Q: What surface does this nanobody cover on its target, the lipoyl-binding domain of glycine cleavage system H protein from Teredinibacter turnerae?

The target sequence is TVTIGITDHAQEALGDVVFVETPEVGSQVSAGEEAGVVESVKAASDIYSPVTGEVIAVNELLEEAPETVNESPYDEGWFFKVK

The starting nanobody is QVQLVESGGGLVQPGGSLRLSCAASGFSFSSSSVRALGWFRQAPGQGLEAVAAIFIRLGKIYYADSVKGRFTISRDNSKNTLYLQMNSLRAEDTAVYYCAAMFYDPYRTYYEWDYWGQGTLVTVSS

Structure prediction before any mutation:
């Protein structure tokens, strides 16, 4: 199981994150394929999957509290998990 | 080419209302190439602050905490115009207001606001 998120450097470059779009649980992602979107007030970025597999979990906290990406990018601010 | 022109600014008393307009030319708001549309402001001596934005790809609207419940962003695609309805205005809302557009570009993965208007001044004062 691989947990997908962004680095501390990436969240700093984006600034305050306001929306995150993750793939759906059960969908297939491919390595290097666009899998989601991060929007901030200053910038936006596409999320790419580093691995191929099935999405088994998405972080539902980001729907209501997207700033978690900035506050805890390596812990609570994860985007999705791939098997 | 692409132009954004704000209008509707002026002097208003606290508690009053204004509606800002941003007329776009050189592109259509209904184009699939438009990623986001937004309003920003800059008070004298302050940095640029995001006020409200429509994120078209996600279908979501952002408001700064300082304006939630008082300001409404909207657009009229038939008139190619973005609006900011400002109610219950306060002295701290005094600023130059800018509209901006962010475009999708299939050769980029990182996006910033591409085009900006020249601004319209809003002064909230007794």
């Amino acid at each position: 199981t691989v947990t997908i998120g962004i680095t501390d450097h990436a969240q700093e470059a984006l600034g305050d994150v306001v929306f995150v779009e993750t793939p759906e649980v059960g969908s297939q992602v491919s390595a290097g394929e666009e899998a989601g979107v991060v929007e901030s007030v200053k910038a936006a970025s596409d999320i790419y999957s580093p691995v191929t597999g099935e999405v088994i979990a998405v972080n539902e906290l980001l729907e209501e509290a997207p700033e978690t990406v900035n506050e805890s990018p390596y812990d609570e601010g994860w985007f999705f998990k791939v098997k | 080419q692409v132009q954004l022109v704000e209008s509707g600014g002026g002097l208003v008393q606290p508690g009053g209302s204004l509606r800002l307009s941003c007329a776009a030319s050189g592109f259509s708001f209904s184009s699939s190439s438009v990623r986001a549309l937004g309003w920003f402001r800059q008070a004298p001596g302050q940095g640029l602050e995001a006020v409200a934005a429509i994120f078209i790809r996600l279908g979501k609207i952002y408001y700064a905490d300082s304006v939630k419940g008082r300001f409404t962003i909207s657009r009229d695609n038939s008139k190619n115009t973005l609006y900011l309805q400002m109610n219950s205005l306060r002295a701290e809302d005094t600023a130059v207001y800018y509209c901006a557009a962010m475009f999708y570009d299939p050769y980029r993965t990182y996006y910033e606001w591409d085009y900006w208007g020249q601004g319209t001044l809003v002064t909230v004062s007794s």

A: It covers several strands, a loop and the edge of a helix. The structures and all effects on binding are computed predictions, not measurements. Numbering runs sequentially along each chain, without an antibody scheme.

The target's E21, E34, E39 and D46 form an acidic patch, met by the binder's R35 in CDR1 and R57 in CDR2. Nearby, hydrophobic target residues V18, F19 and V41 lie mainly under CDR2. CDR3 follows target residues V41 to D46, making backbone hydrogen bonds, and reaches the helix at A13 and L14.

Q: With that nanobody as the template, what does the substitution R57K do?

A: It is expected to help, and this candidate becomes the template. The arginine forms salt bridges with target E21, E34 and D46 and rests against V37. Lysine keeps all but the E21 bridge, and the binder's L58 now also reaches target V37. A smaller positive group may fit this acidic patch more comfortably.

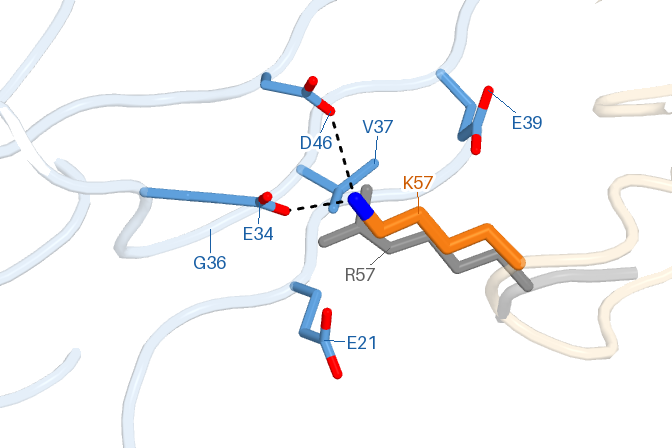
R57K is shown near target E21, E34, V37 and D46, with the old side chain gray, the new one orange and target residues blue. Each close-up shows one of several predicted models, with close polar atoms joined by dashes; the description keeps to bonds found in a majority of the models.

Q: What about R35P+K60L+Y62H?

A: This candidate is a far poorer predicted binder and cannot be placed reliably on the target. In the template, R35 pairs with target E39 and D46, while K60 and Y62 in CDR2 both touch target F19. Losing charge pairing and hydrophobic cover together could explain the result, but the effects cannot be separated.

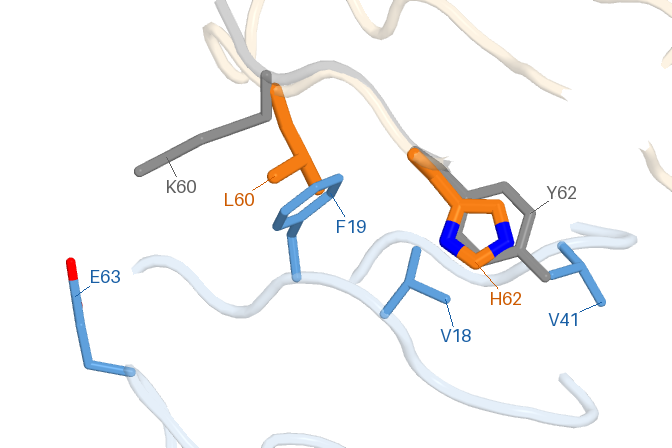
Y62H and K60L are shown near target V18, F19 and V41, with the candidate laid onto the template's pose.

Q: How does Y111M in CDR3 fare?

A: It is predicted to strengthen binding greatly and is carried forward. Like tyrosine, methionine lies against target A44 and shares a backbone hydrogen bond with it. The binder's Y110 gains packing against target A13 and S45, while some contacts disappear, including binder L58 with target F19 and binder T109's backbone bond to target D46. A flexible side chain may let the loop settle differently, though the contacts do not explain so large a gain.

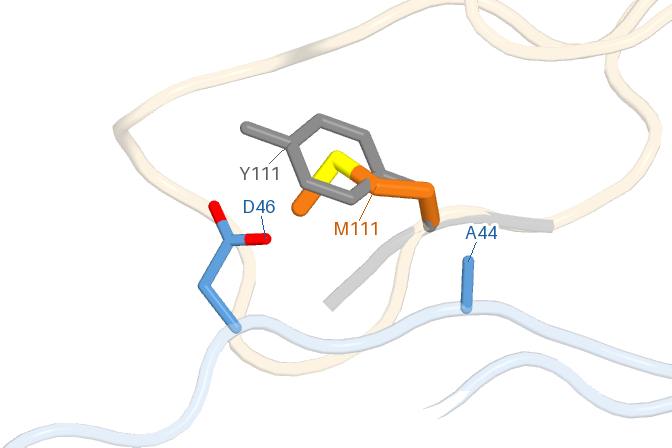
Y111M is shown beside target A44 and D46.

Q: What happens with K57R+L58Y+T109E?

A: Predicted binding weakens sharply, and no dependable bound arrangement emerges. The template's L58 fits against target E21, V37 and E39, and its T109 in CDR3 has a backbone hydrogen bond with target S45. Tyrosine might crowd the first site, and glutamate adds negative charge near an acidic surface. The candidate also undoes the earlier lysine substitution.

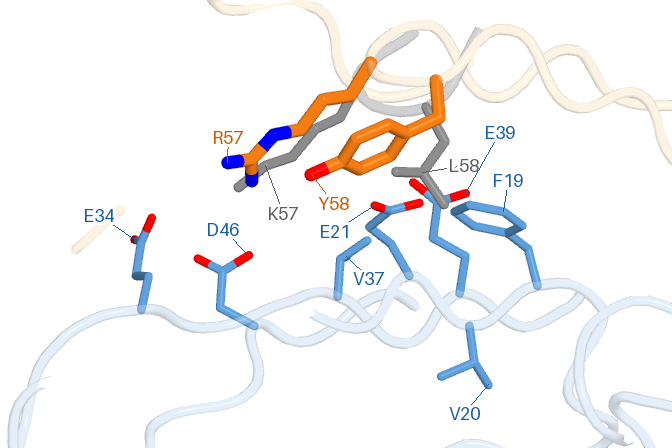
L58Y and K57R are shown with target E21, E34, V37, E39 and D46.

Q: And F55N+K60L+Y110S?

A: That combination is expected to hurt badly, leaving the nanobody's position uncertain. In the template, CDR2's F55 covers target V18, F19 and E39, K60 meets target F19, and CDR3's Y110 lies against target A13, L14 and S45. Trading both rings for small polar groups probably strips packing from separate parts of the interface.

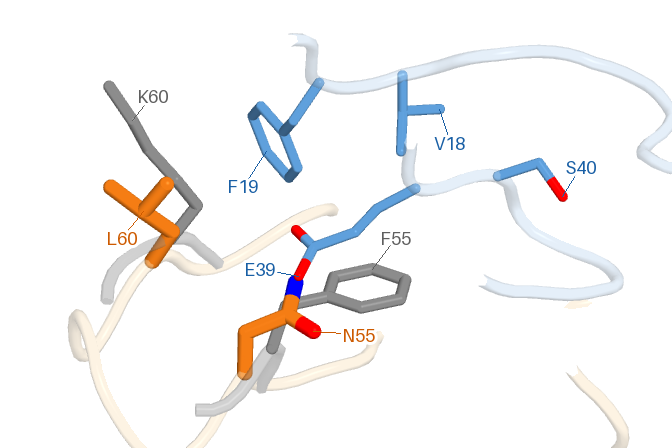
F55N and K60L are shown near target V18, F19 and E39, with the candidate superimposed on the template's pose.

Q: What does K60M do alone?

A: It makes a much poorer predicted binder, with no trustworthy placement. The lysine's contact is with target F19, which methionine could in principle also make, so the contacts do not explain this. The positive charge may matter on such an acidic target.

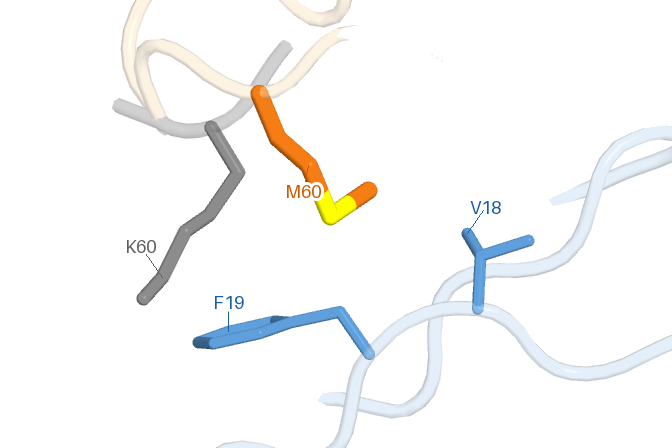
K60M is shown next to target V18 and F19.

Q: What is the effect of W113F in CDR3?

A: Predicted binding is essentially unchanged, and the template keeps tryptophan. Phenylalanine preserves the contact with target K42 but lacks the ring NH needed to bond to the backbone of V41. Meanwhile, the binder's M102 gains a contact with target A44. The hydrogen bond seems dispensable here, or its loss is offset.

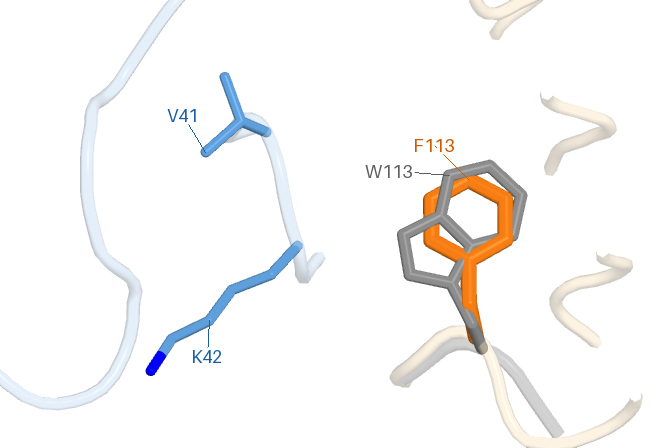
W113F is shown beside target V41 and K42.

Q: How about Y104S+Y110E+M111H, all in CDR3?

A: Together they are predicted to weaken binding greatly. Glutamate at 110 only grazes the surface that tyrosine covers, and histidine at 111 keeps the backbone bond to target A44 but loses the packing there. Position 104 goes from a marginal contact with target D46 to nothing consistent. Lost nonpolar contact at 110 and 111 is a plausible cause.

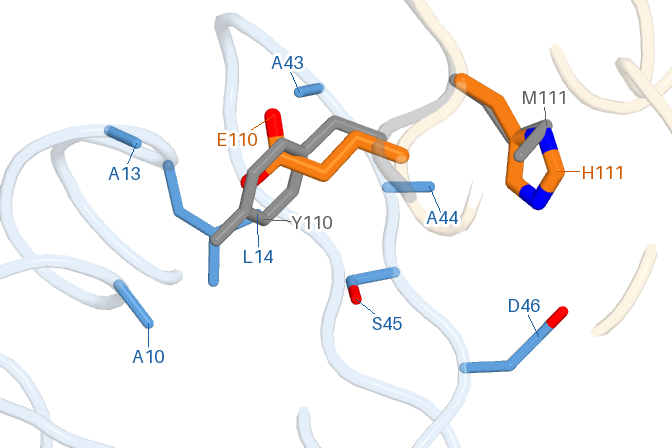
Y110E and M111H are shown with target A13, L14, A44 and S45.

Q: What comes of R35V+Y104L+E112R?

A: The candidate is a far poorer predicted binder, without a reliable docking position. Valine cannot reproduce R35's salt bridge to target D46. In CDR3, Y104 and E112 make only glancing contacts, although arginine at 112 would put a positive charge near target K42. Either charge change could contribute.

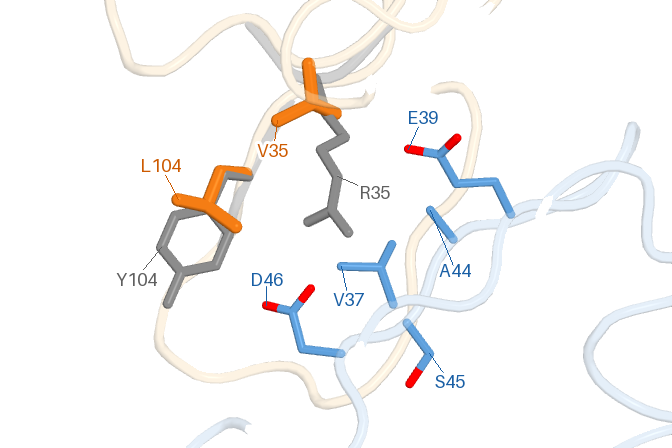
R35V and Y104L are shown near target E39, A44 and D46, with the candidate overlaid on the template's pose.

Q: And Y104S+T109Q+Y110F?

A: This is a better predicted binder, and all three substitutions enter the template. F110 keeps the tyrosine's contacts with target A13, L14 and S45 and adds A10. The binder's Q109 retains the backbone hydrogen bond with target S45, and its S104 has no lasting contact. A ring without a hydroxyl may suit the nonpolar helix face, but no substitution here is tested alone.

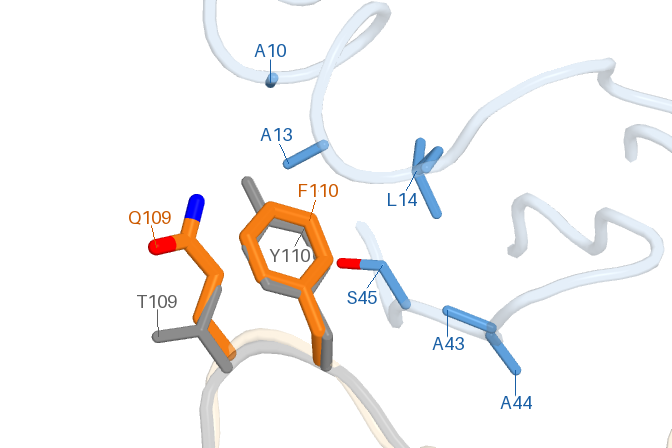
Y110F and T109Q are shown with target A10, A13, L14 and S45.

Q: What does M111H do by itself?

A: It is expected to hurt, so methionine stays. Histidine keeps the backbone bond and packing with target A44 and adds a hydrogen bond to D46, but loses methionine's contact with S45. The new polar bond apparently does not make up for the fit of a flexible, nonpolar chain.

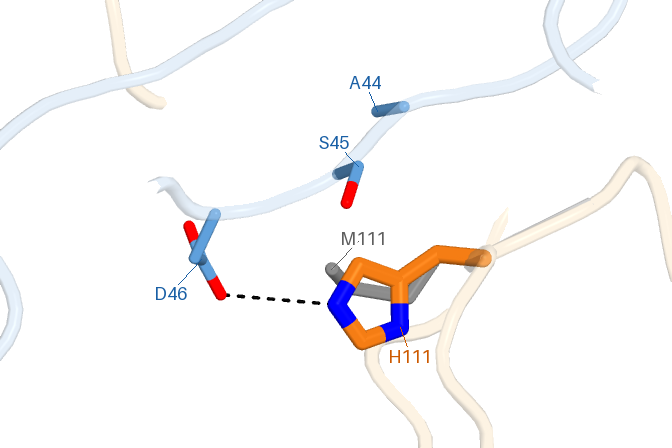
M111H is shown beside target A44, S45 and D46.

Q: How does F55R+K60W+F110V fare?

A: Binding is predicted to be much weaker, and the model finds no convincing complex. Arginine replaces a ring lying against target F19 and E39, tryptophan puts bulk where lysine meets F19, and valine is probably too short to span target A10, A13, L14 and S45. Any of these could be responsible.

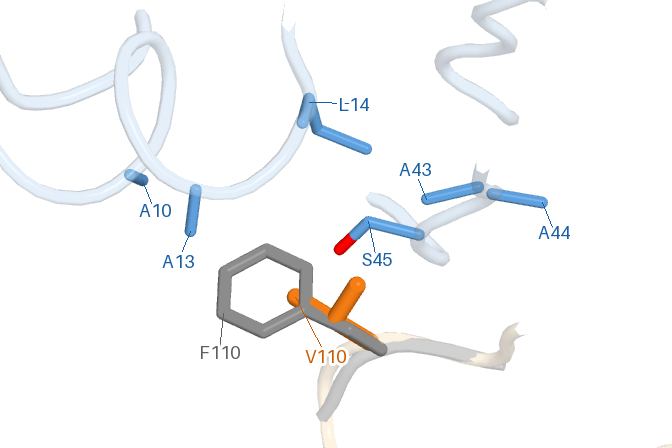
F110V is shown with target A10, A13, L14 and S45.

Q: What about L58N in CDR2?

A: It is predicted to weaken binding. Leucine lies across target E21, V37 and E39, and asparagine exchanges that packing for a hydrogen bond to E39. Glutamates have nonpolar stems, which together with valine may make this spot better suited to a hydrophobic partner.

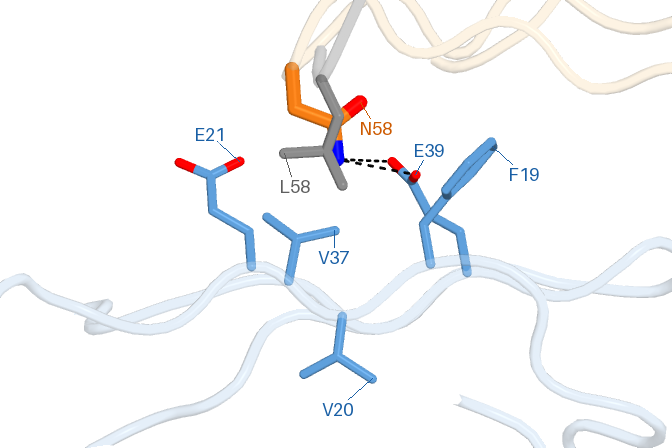
L58N is shown near target E21, V37 and E39.

Q: What happens with R35H+L58I+W113F?

A: They are expected to hurt considerably. H35 hydrogen-bonds to target E39 and still touches A44, but the salt bridge to D46 is gone. The binder's I58 keeps leucine's contacts and adds target F19, while its F113 only brushes target V41 and K42. Since W113F alone is neutral in an earlier template, the lost bridge is the leading suspect.

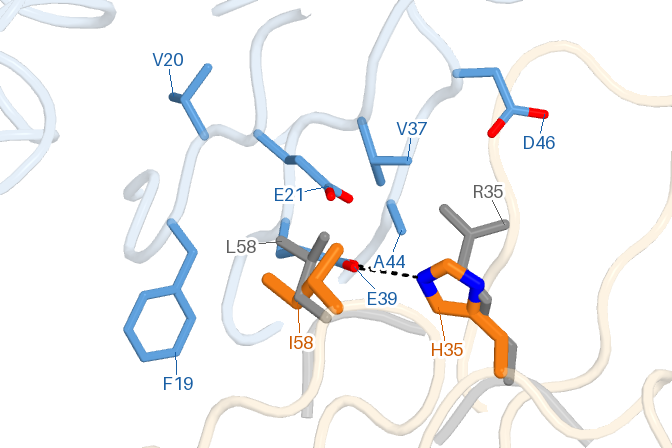
L58I and R35H are shown with target F19, E21, V37, E39, A44 and D46.

Q: And R35G on its own?

A: The result is a far poorer predicted binder that has no well-defined place on the target. Glycine removes the side chain that rests on target A44 and pairs with D46, and may also loosen CDR1. This isolates the importance of R35 and agrees with the other candidates that replace it.

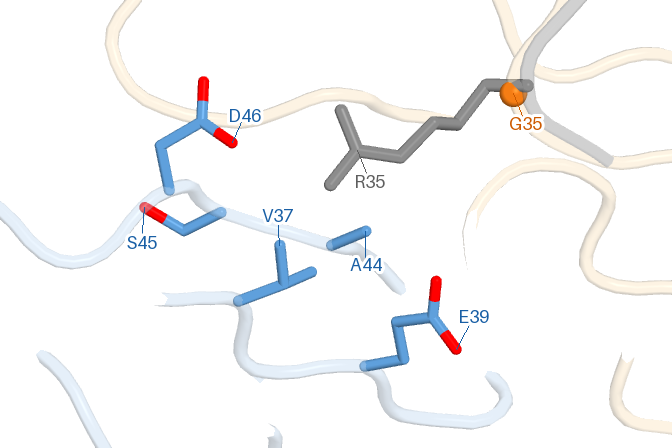
R35G is shown near target E39, A44 and D46.

Q: What does K57R+L58Y+M111H do?

A: It is predicted to weaken binding greatly. Arginine at 57 holds no stable contact, so the bridges to target E34 and D46 vanish. Tyrosine at 58 touches target E21 and V37 but misses E39, and histidine at 111 again trades packing with target S45 for a bond to D46. The binder's R35 and F110 also lose target A44 and A10, respectively, suggesting a wider shift.

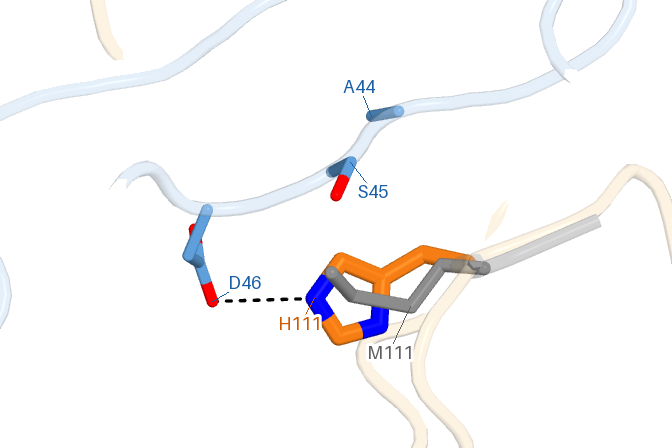
M111H is shown in this candidate with target A44, S45 and D46.

Q: Which design comes out best, and what does this target want from a binder?

A: The best carries R57K+Y104S+T109Q+Y110F+Y111M. It is a far better predicted binder than the start, although its modelled interface is only moderately confident.

Its sequence is QVQLVESGGGLVQPGGSLRLSCAASGFSFSSSSVRALGWFRQAPGQGLEAVAAIFIKLGKIYYADSVKGRFTISRDNSKNTLYLQMNSLRAEDTAVYYCAAMFSDPYRQFMEWDYWGQGTLVTVSS

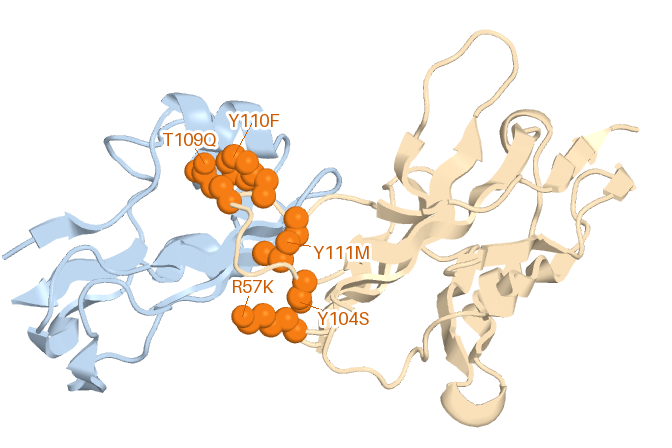
The whole final complex is shown with the target pale blue, the binder pale orange and side chains that differ from the start as orange spheres.

The predictions favor positive side chains facing the acidic patch: arginine at binder position 35 for target D46, and lysine at 57 for target E34 and D46. They also favor keeping lysine at 60 beside target F19, and leucine at 58 over target V37 and the adjacent glutamates. The binder's aromatic F55 and Y62 cover the hydrophobic patch around target F19, though neither is varied alone.

In CDR3, they favor methionine at 111 along target A44 and S45, with the backbone hydrogen bonds intact, and apparently an aromatic ring at 110 against the helix. Position 113 accepts tryptophan or phenylalanine when changed alone.

They argue against removing the positive side chains at 35 or 60, and against trading nonpolar packing at 58 or 111 for a new hydrogen bond. Small or charged replacements for the rings at 55 and 110 also look unfavorable, though that evidence comes only from combined substitutions.